# Minibinder design against a Mycetocola head-tail adaptor protein

Target (head-tail adaptor protein from Mycetocola, possibly one domain of it): MTRRVSETADWFRFVSGGEDPHGQPIGSFAPAAPLPVLAVEEMTSTQPRTPGHDRLIRTATVYVPADSELSVHDRVSLRGRTYAVESEPRSWWHPSMGPMGMVVDLRHVQG

Starting binder (63 residues): PDPEVDRLFDRIFDVIDEFQARGNTELADKWFIALARIVEAGDATYDTMAALLERAEAVMAAQ

The two are predicted to dock like this:
């Protein structure tokens, strides 16, 4: 059965050019490509920096089709925010129905 | 593989798709994620899937 897409996001694939002298990735982003999103949960949490000076951390978890090619450092734009792929996408499987898709953890990048 | 569990899985997706078709993306997403979490935890049994379906249908009927 073909699952209906909840919404379509923009996927920006990171094209690596190596690292700068400080170990930061160097590269560019490919043009936006459509990314079917099967479900999304946006979250806000706080991360203490100093007493009384909490920082808001915005994250999202998205479920995408099993054939999606997202990887770490890619960006996804959805619901008016741009997110970076925070960790390697993980597959989820049903024992009898096979691959169900990919779970992708996202962290909001500077607004 | 359990064909009864597979049928319940498909019926839950039908409810999720109906929430989406009615324009309630928030409920569609919530129920999708609830289903995915049960599957990821290895808890997808006849009883857990039947309970999930019953709850989803009750929420749908209350809309």
């Amino acid at each position: 059965m073909t699952r209906r897409v909840s919404e379509t996001a923009d996927w920006f694939r990171f094209v690596s050019g190596g690292e700068d002298p400080h170990g930061q990735p160097i590269g560019s982003f490919a043009p936006a490509a459509p990314l079917p999103v099967l479900a999304v949960e946006e979250m806000t949490s706080t991360q203490p920096r100093t007493p009384g000076h909490d920082r808001l951390i915005r994250t999202a978890t998205v479920y995408v089709p099993a054939d999606s090619e997202l990887s770490v450092h890619d960006r996804v734009s959805l619901r008016g925010r741009t997110y970076a792929v925070e960790s390697e996408p993980r597959s989820w499987w049903h024992p009898s129905m096979g691959p169900m898709g990919m779970v992708v953890d996202l962290r909001h990048v500077q607004g | 593989p359990d064909p009864e569990v597979d049928r319940l899985f498909d019926r839950i997706f039908d409810v999720i798709d109906e929430f989406q078709a009615r324009g309630n993306t928030e409920l569609a997403d919530k129920w999708f994620i609830a289903l995915a979490r049960i599957v990821e935890a290895g808890d997808a049994t006849y009883d857990t899937m039947a309970a999930l379906l019953e709850r989803a249908e009750a929420v749908m009927a209350a809309q």

The site combined target strand residues, including L38, A39, E41, Y63, W92, H94, M97 and M100, with loop residues such as R3, R4, R79 and S96. The binder's first helix lay along target S96, M97, M100 and R3, and its second helix crossed target A39, Y63 and W92.

All structures and effects described here came from computation, and none was measured experimentally. Each trial mutated the template, meaning the best binder up to that point, and was compared with it. Mutated positions always belong to the binder.

Trial 1. The mutations were F to M at position 9, D to K at position 17 and D to L at position 29. F9 had packed against target H94, M97 and M100. D17 had formed a salt bridge with target R3 and touched R4, while D29 had hydrogen-bonded to target S6, touched A39 and paired with R79. The predicted verdict was a large impairment, and the template was kept. The variant could not be placed reliably on the target. Removing an aromatic ring and both acids facing the target's arginines was plausibly too disruptive, but no single mutation could be blamed.

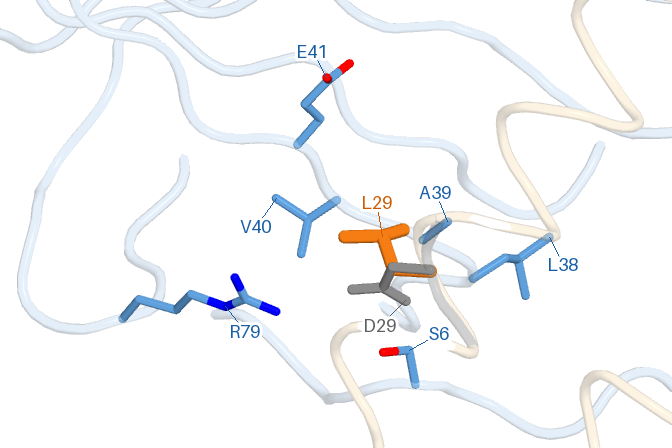
D to L at position 29, with the variant overlaid on the earlier pose near target S6, A39 and R79; the old side chain is gray, the new one orange and the target's residues blue. Throughout, dashed lines are the polar contacts of just the one model drawn; the discussion ignores those that don't recur across predictions.

Trial 2. The mutation was D to E at position 6. D6 had hydrogen-bonded to target S96 and packed against M97. Benchmarked against the template, the variant ranked far higher for predicted binding and became the new template. E6 packed against both target residues without the hydrogen bond. The backbone of binder D2 now bonded to target S96, binder V5 rested on that serine, and binder I16 reached target R4. The extra methylene may have let the start of the helix settle more closely against this loop.

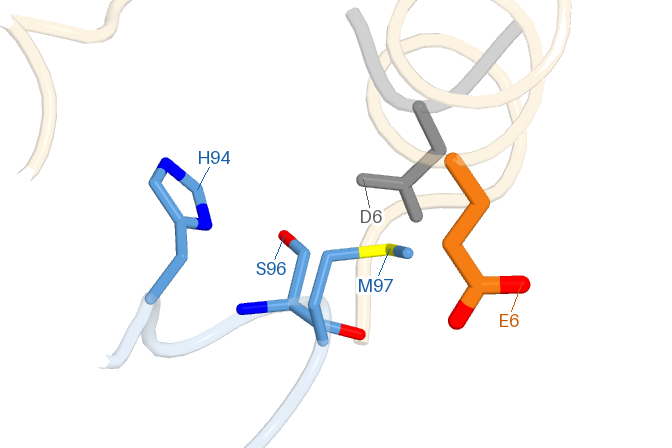
D to E at position 6, with target H94, S96 and M97.

Trial 3. The mutations were F to Y at position 13 and I to E at position 33. F13 had packed against target R3 and M100, and I33 against target A39, E41 and Y63. Binding dropped, per the model, and the template stayed. Y13 kept its partners and added target M1. E33 still touched target Y63 but sat close to the negatively charged target E41. Charge repulsion and lost hydrophobic packing were likely causes, although the tyrosine may also have contributed.

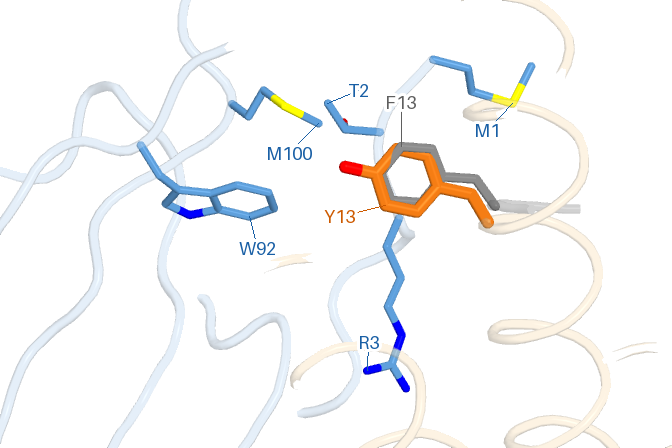
F to Y at position 13, with target M1, R3 and M100.

Trial 4. The mutations were V to L at position 5, F to W at position 13 and E to N at position 40. V5 had rested on target S96, F13 had packed against target R3 and M100, and E40 had formed a salt bridge with target R90. Predicted affinity declined, so none was kept. L5 only grazed target H94 and S96, and binder D2 lost its backbone bond to that serine. W13 found no new partners, and N40 lay against target W92 without the salt bridge. Either the looser loop contact or the missing charge could have been responsible, and the tryptophan's own effect was unresolved.

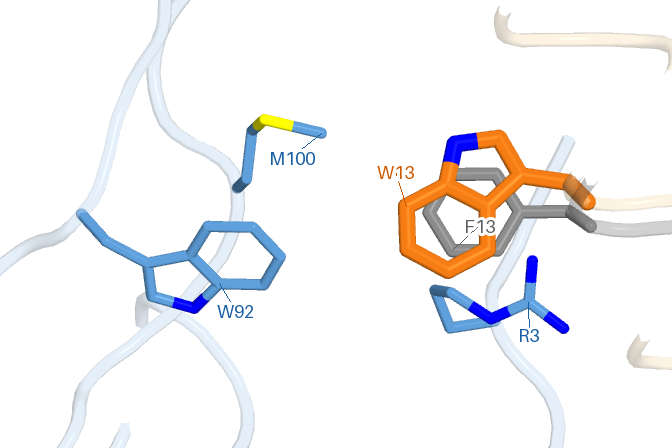
F to W at position 13, with target R3, W92 and M100.

Trial 5. The mutation was Q to N at position 20. Q20 had packed against target R4 and hydrogen-bonded to it. Binding was expected to be comparable, and the template was retained. The shorter amide just brushed target S6. Binder I16 and D29 also lost contact with target R4, and D29 lost its bond to target S6. These interactions apparently mattered little in this setting.

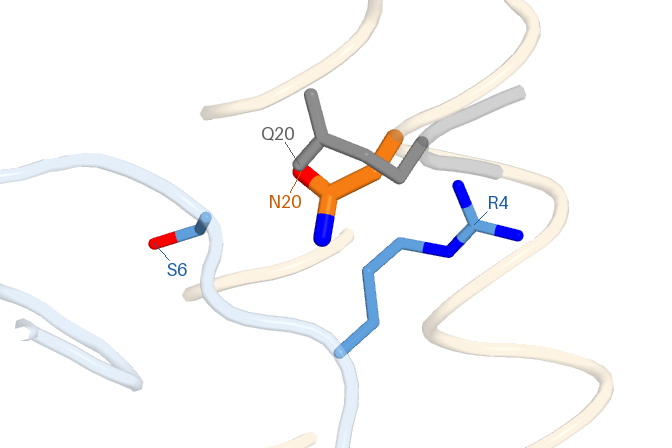
Q to N at position 20, with target R4 and S6.

Trial 6. The mutation was D to S at position 29. D29 had formed salt bridges with target R4 and R79, hydrogen-bonded to S6 and touched A39. The computed verdict was a large impairment, leaving the template unchanged. S29 stayed against target A39 and bonded to the backbone of V40, but engaged neither the arginines nor S6. Farther away, binder D2 and V5 lost their hold on target S96. Serine was probably too short to maintain the polar network here.

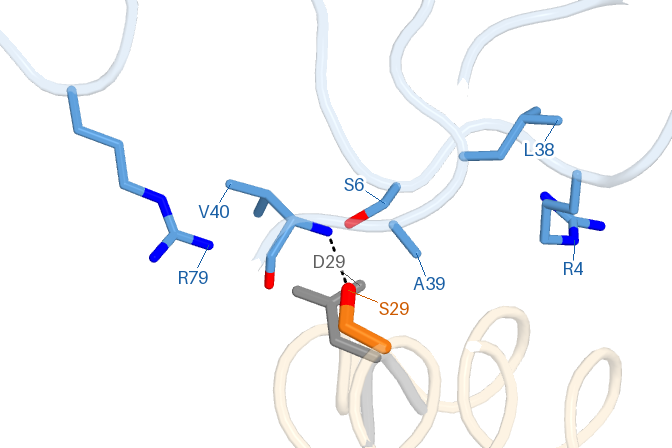
D to S at position 29, with target R4, S6, A39, V40 and R79.

Trial 7. The mutations were P to S at position 1 and D to N at position 29. P1 had made only faint contact with target S96, and D29 had engaged target R4, S6, A39 and R79. The variant ranked higher for predicted binding, and both mutations entered the template. S1 packed against target S96. N29 gave up the salt bridges but kept the bond to target S6 and the contact with A39. Together with trial 6, this suggested that size and hydrogen-bonding reach mattered more than charge at position 29. The gain could have come from either mutation.

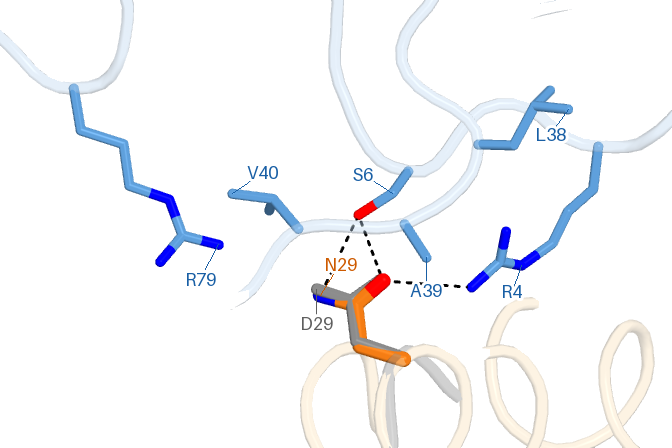
D to N at position 29, with target R4, S6, A39 and R79.

Trial 8. The mutations were I to V at position 16 and A to M at position 44. I16 had lightly touched target R4, and the backbone of A44 had hydrogen-bonded to target H94. Modelled binding fell sharply, and the template stayed. V16 touched target R3, while M44 packed against target H94 without the backbone bond. Binder S1, V5 and E6 stopped packing against target S96, although E6 gained a hydrogen bond to it. The bulky methionine may have displaced the binder from this loop, but it was not tested alone.

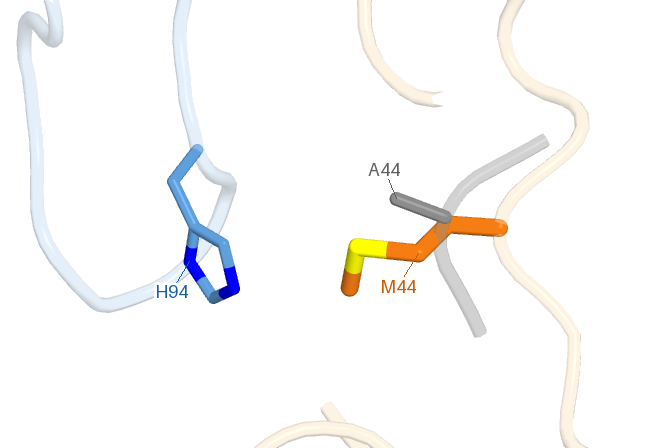
A to M at position 44, with target H94.

Trial 9. The mutation was D to E at position 10. D10 had made no consistent contact with the target. Predicted affinity held steady, and the mutation was not adopted. E10 merely skimmed target M1, so the longer acid seemed to have found no useful partner.

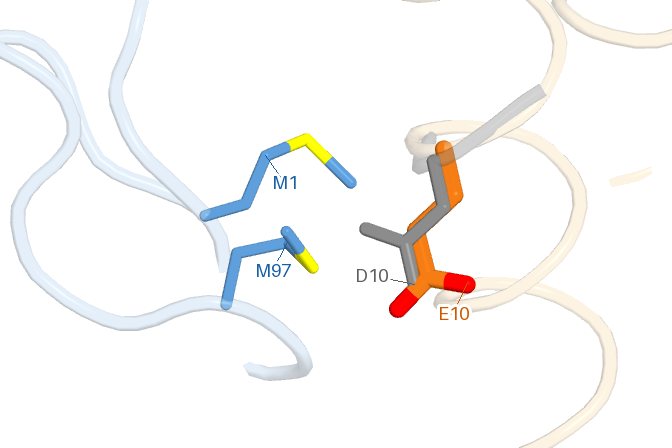
D to E at position 10, with target M1 and M97.

Trial 10. The mutations were V to N at position 5 and Q to W at position 20. V5 had packed against target S96, and Q20 against target R4. Binding was predicted to be far poorer, and the template was kept. W20 spread over target R4, V5 and S6, but N5 had no lasting contact. Binder S1 left target S96, and binder E6 and F9 stopped packing against target M97. Any benefit from the large ring was apparently outweighed by loosening at the start of the helix, which either mutation might have caused.

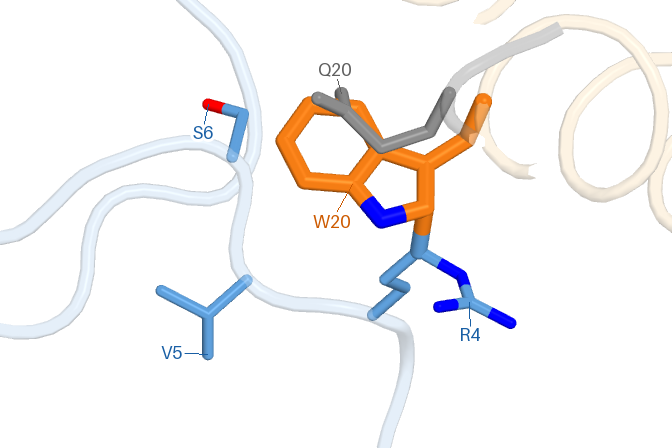
Q to W at position 20, with target R4, V5 and S6.

Trial 11. The mutations were F to L at position 13 and N to S at position 29. F13 had packed against target R3 and M100, while N29 had bonded to target S6 and touched A39. The computed verdict was a large impairment, so neither was kept. No dependable binding pose emerged. Serine at position 29 had already been costly in trial 6, and shrinking a contact residue on the other helix may have compounded that.

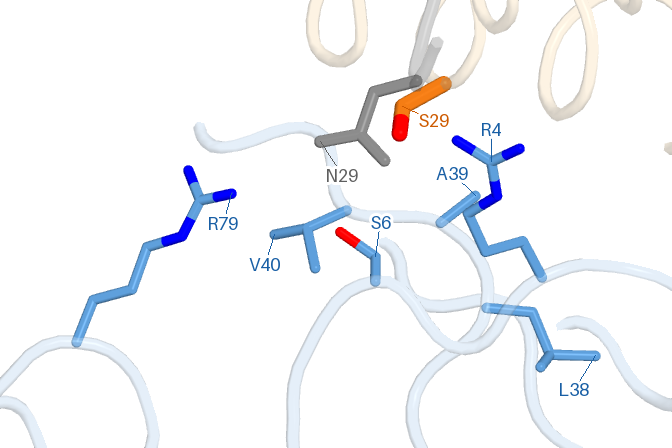
N to S at position 29, with target S6, A39 and V40.

Trial 12. The mutations were D to E at position 10, Q to N at position 20 and F to Y at position 32. D10 had lacked a stable partner, Q20 had touched target R4, and F32 had packed against target L38, A39, Y63 and W92. The variant ranked higher for predicted binding and became the template. Y32 kept the same neighbors, and N20 touched target R4 and S6. E10 now made a salt bridge and a backbone hydrogen bond with target R3. Binder D14 also paired with target R3, binder D17 bonded to the backbone of target R4, and binder A21 packed against that arginine. Firmer contact with the target's N-terminal stretch probably explained the gain. The mutations at 10 and 20 had each been neutral alone, which pointed to the tyrosine or to the combination without distinguishing them.

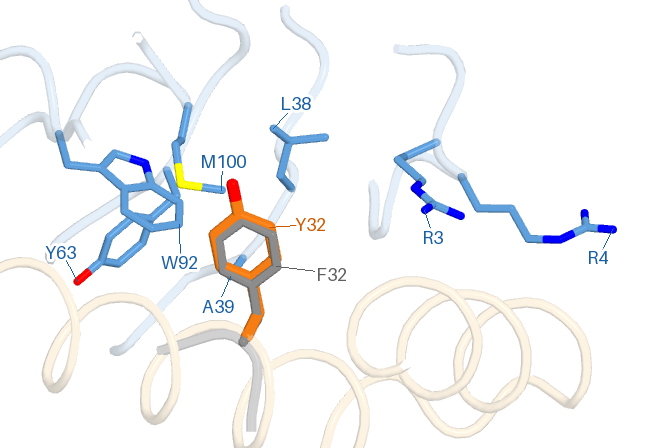
F to Y at position 32, with target L38, A39, Y63 and W92.

Trial 13. The mutation was F to L at position 13. F13 had packed against target R3 and M100. Binding dropped, per the model, and the template stayed. L13 kept target R3 but no longer reached M100. Binder E10 lost its salt bridge, and binder D2 and A44 lost their backbone bonds to target S96 and H94. In this template, leucine seemed too small to span the gap that the ring had filled.

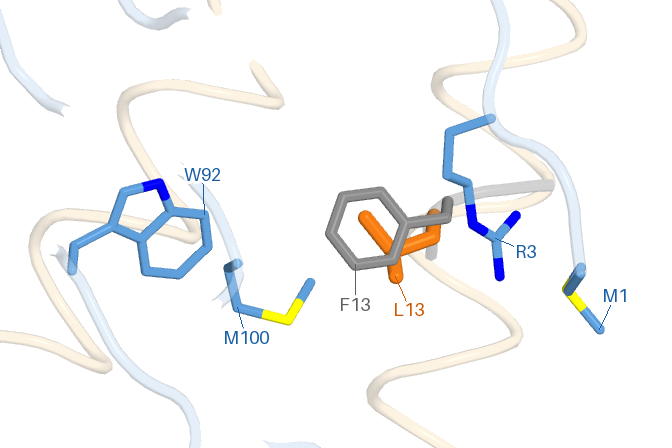
F to L at position 13, with target R3 and M100.

Trial 14. The mutation was F to I at position 13, again replacing the ring that lay against target R3 and M100. Predicted affinity declined steeply, and the template was retained. I13 made no steady contact, binder E10 lost both its bonds to target R3, and binder D2 lost its bond to target S96. Isoleucine branches close to the backbone, so it probably reached the target less well than leucine and suited the helix less.

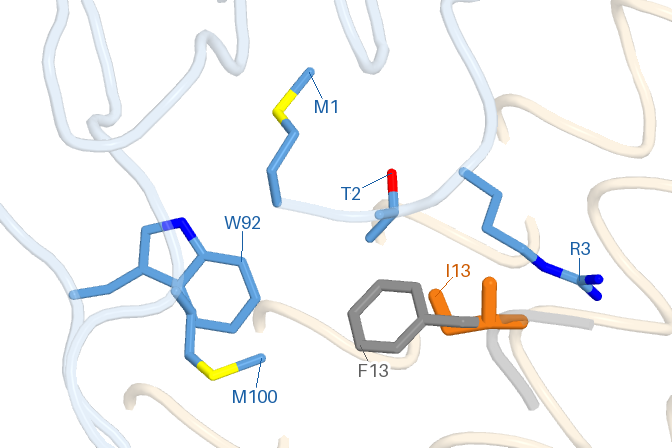
F to I at position 13, with target R3 and M100.

Trial 15. The mutations were D to N at position 17, N to A at position 29 and Y to F at position 32. D17 had paired with target R3 and bonded to the backbone of R4. N29 had bonded to target S6 and the backbone of V40, and Y32 had packed against target L38, A39, Y63 and W92. Binding was expected to be far poorer, and none was kept. The variant had no trustworthy pose. Phenylalanine had served at position 32 in earlier templates, so the lost polar interactions at 17 and 29 were the likelier causes.

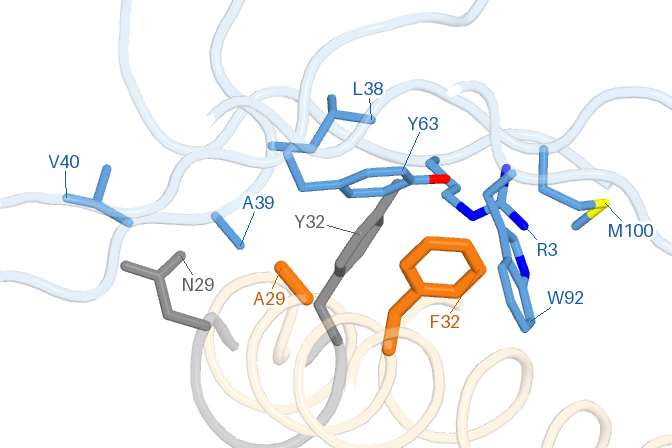
Y to F at position 32 and N to A at position 29, with target L38, A39, V40, Y63 and W92.

Trial 16. The mutations were D to E at position 2, D to N at position 17 and R to I at position 37. The backbone of D2 had bonded to target S96, while D17 and R37 had formed salt bridges with target R3 and E41, respectively. The predicted verdict was a large impairment, and the template stayed. E2 only grazed target S96, N17 bonded to the backbone of target T2 and R4, and I37 had no persistent contact. Binder E10 and D14 also lost their salt bridges to target R3. The loss of charge pairing on both helices was a plausible cause, though each mutation's share was unknown.

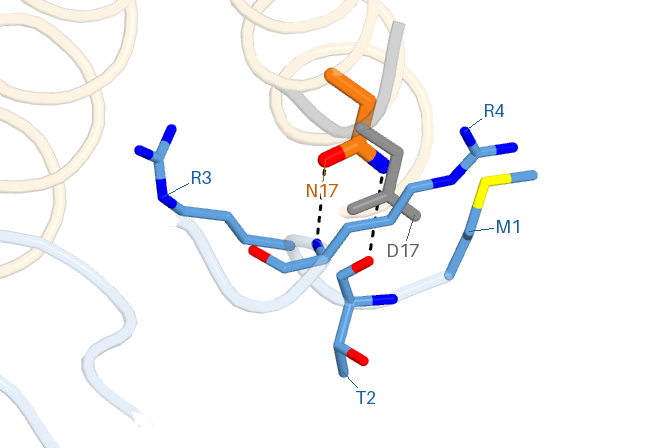
D to N at position 17, with target T2, R3 and R4.

Trial 17. The mutations were E to D at position 6, F to L at position 13 and R to K at position 37. E6 had packed against target S96 and M97, F13 against target R3 and M100, and R37 had paired with target E41. The variant ranked about equally for predicted binding, and the template was kept. D6 and binder S1 hydrogen-bonded to target S96, L13 touched only target R3, and K37 preserved the salt bridge. Trials 2 and 13 would have suggested a loss, and the contacts did not clearly explain its absence. The preferences at positions 6 and 13 thus appeared to depend on the surrounding sequence.

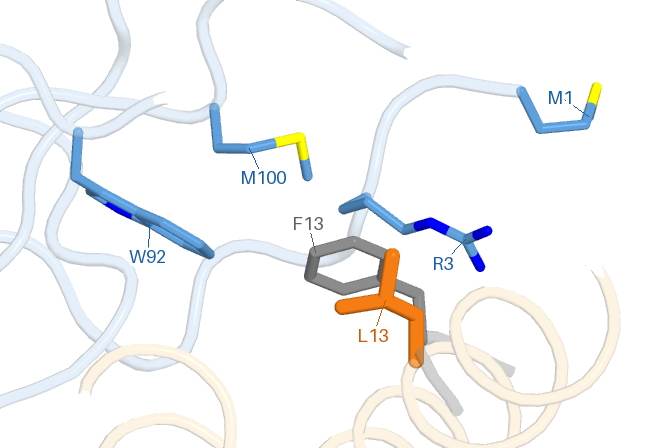
F to L at position 13, with target R3 and M100.

The best design was the template from trial 12, which had a confidently modelled interface and ranked far above the start for predicted binding. It carried S1, E6, E10, N20, N29 and Y32 as its mutations.

Final binder: SDPEVERLFERIFDVIDEFNARGNTELANKWYIALARIVEAGDATYDTMAALLERAEAVMAAQ

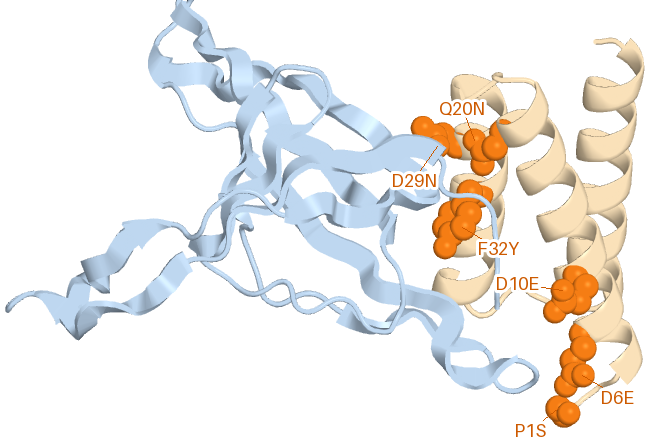
The whole final complex, with the target pale blue, the binder pale orange and the side chains that differ from the start as orange spheres.

For this target, the predictions favored hydrophobic packing from both helices, bordered by polar and charged contacts. On the first helix, that meant F9 and F13 against target M100 and its neighbors, with acids at 10, 14 and 17 around target R3. On the second, it meant an aromatic ring at 32 and nonpolar residues at 33, 36 and 39 over target A39, Y63 and W92, though 36 and 39 were never varied. The predictions also favored asparagine or aspartate at 29, a base at 37 facing target E41 and an acid at 40 facing target R90. Near target H94 to M97, the best design used V5, E6 and a small residue at 44.

The clearest things to avoid were serine at 29 and isoleucine at 13, with leucine at 13 a smaller, context-dependent risk. Variants with an acid at 33, a bulky residue at 44, a replacement for V5 or no acid at 17 were also predicted to bind less well, but those changes were only tried alongside others.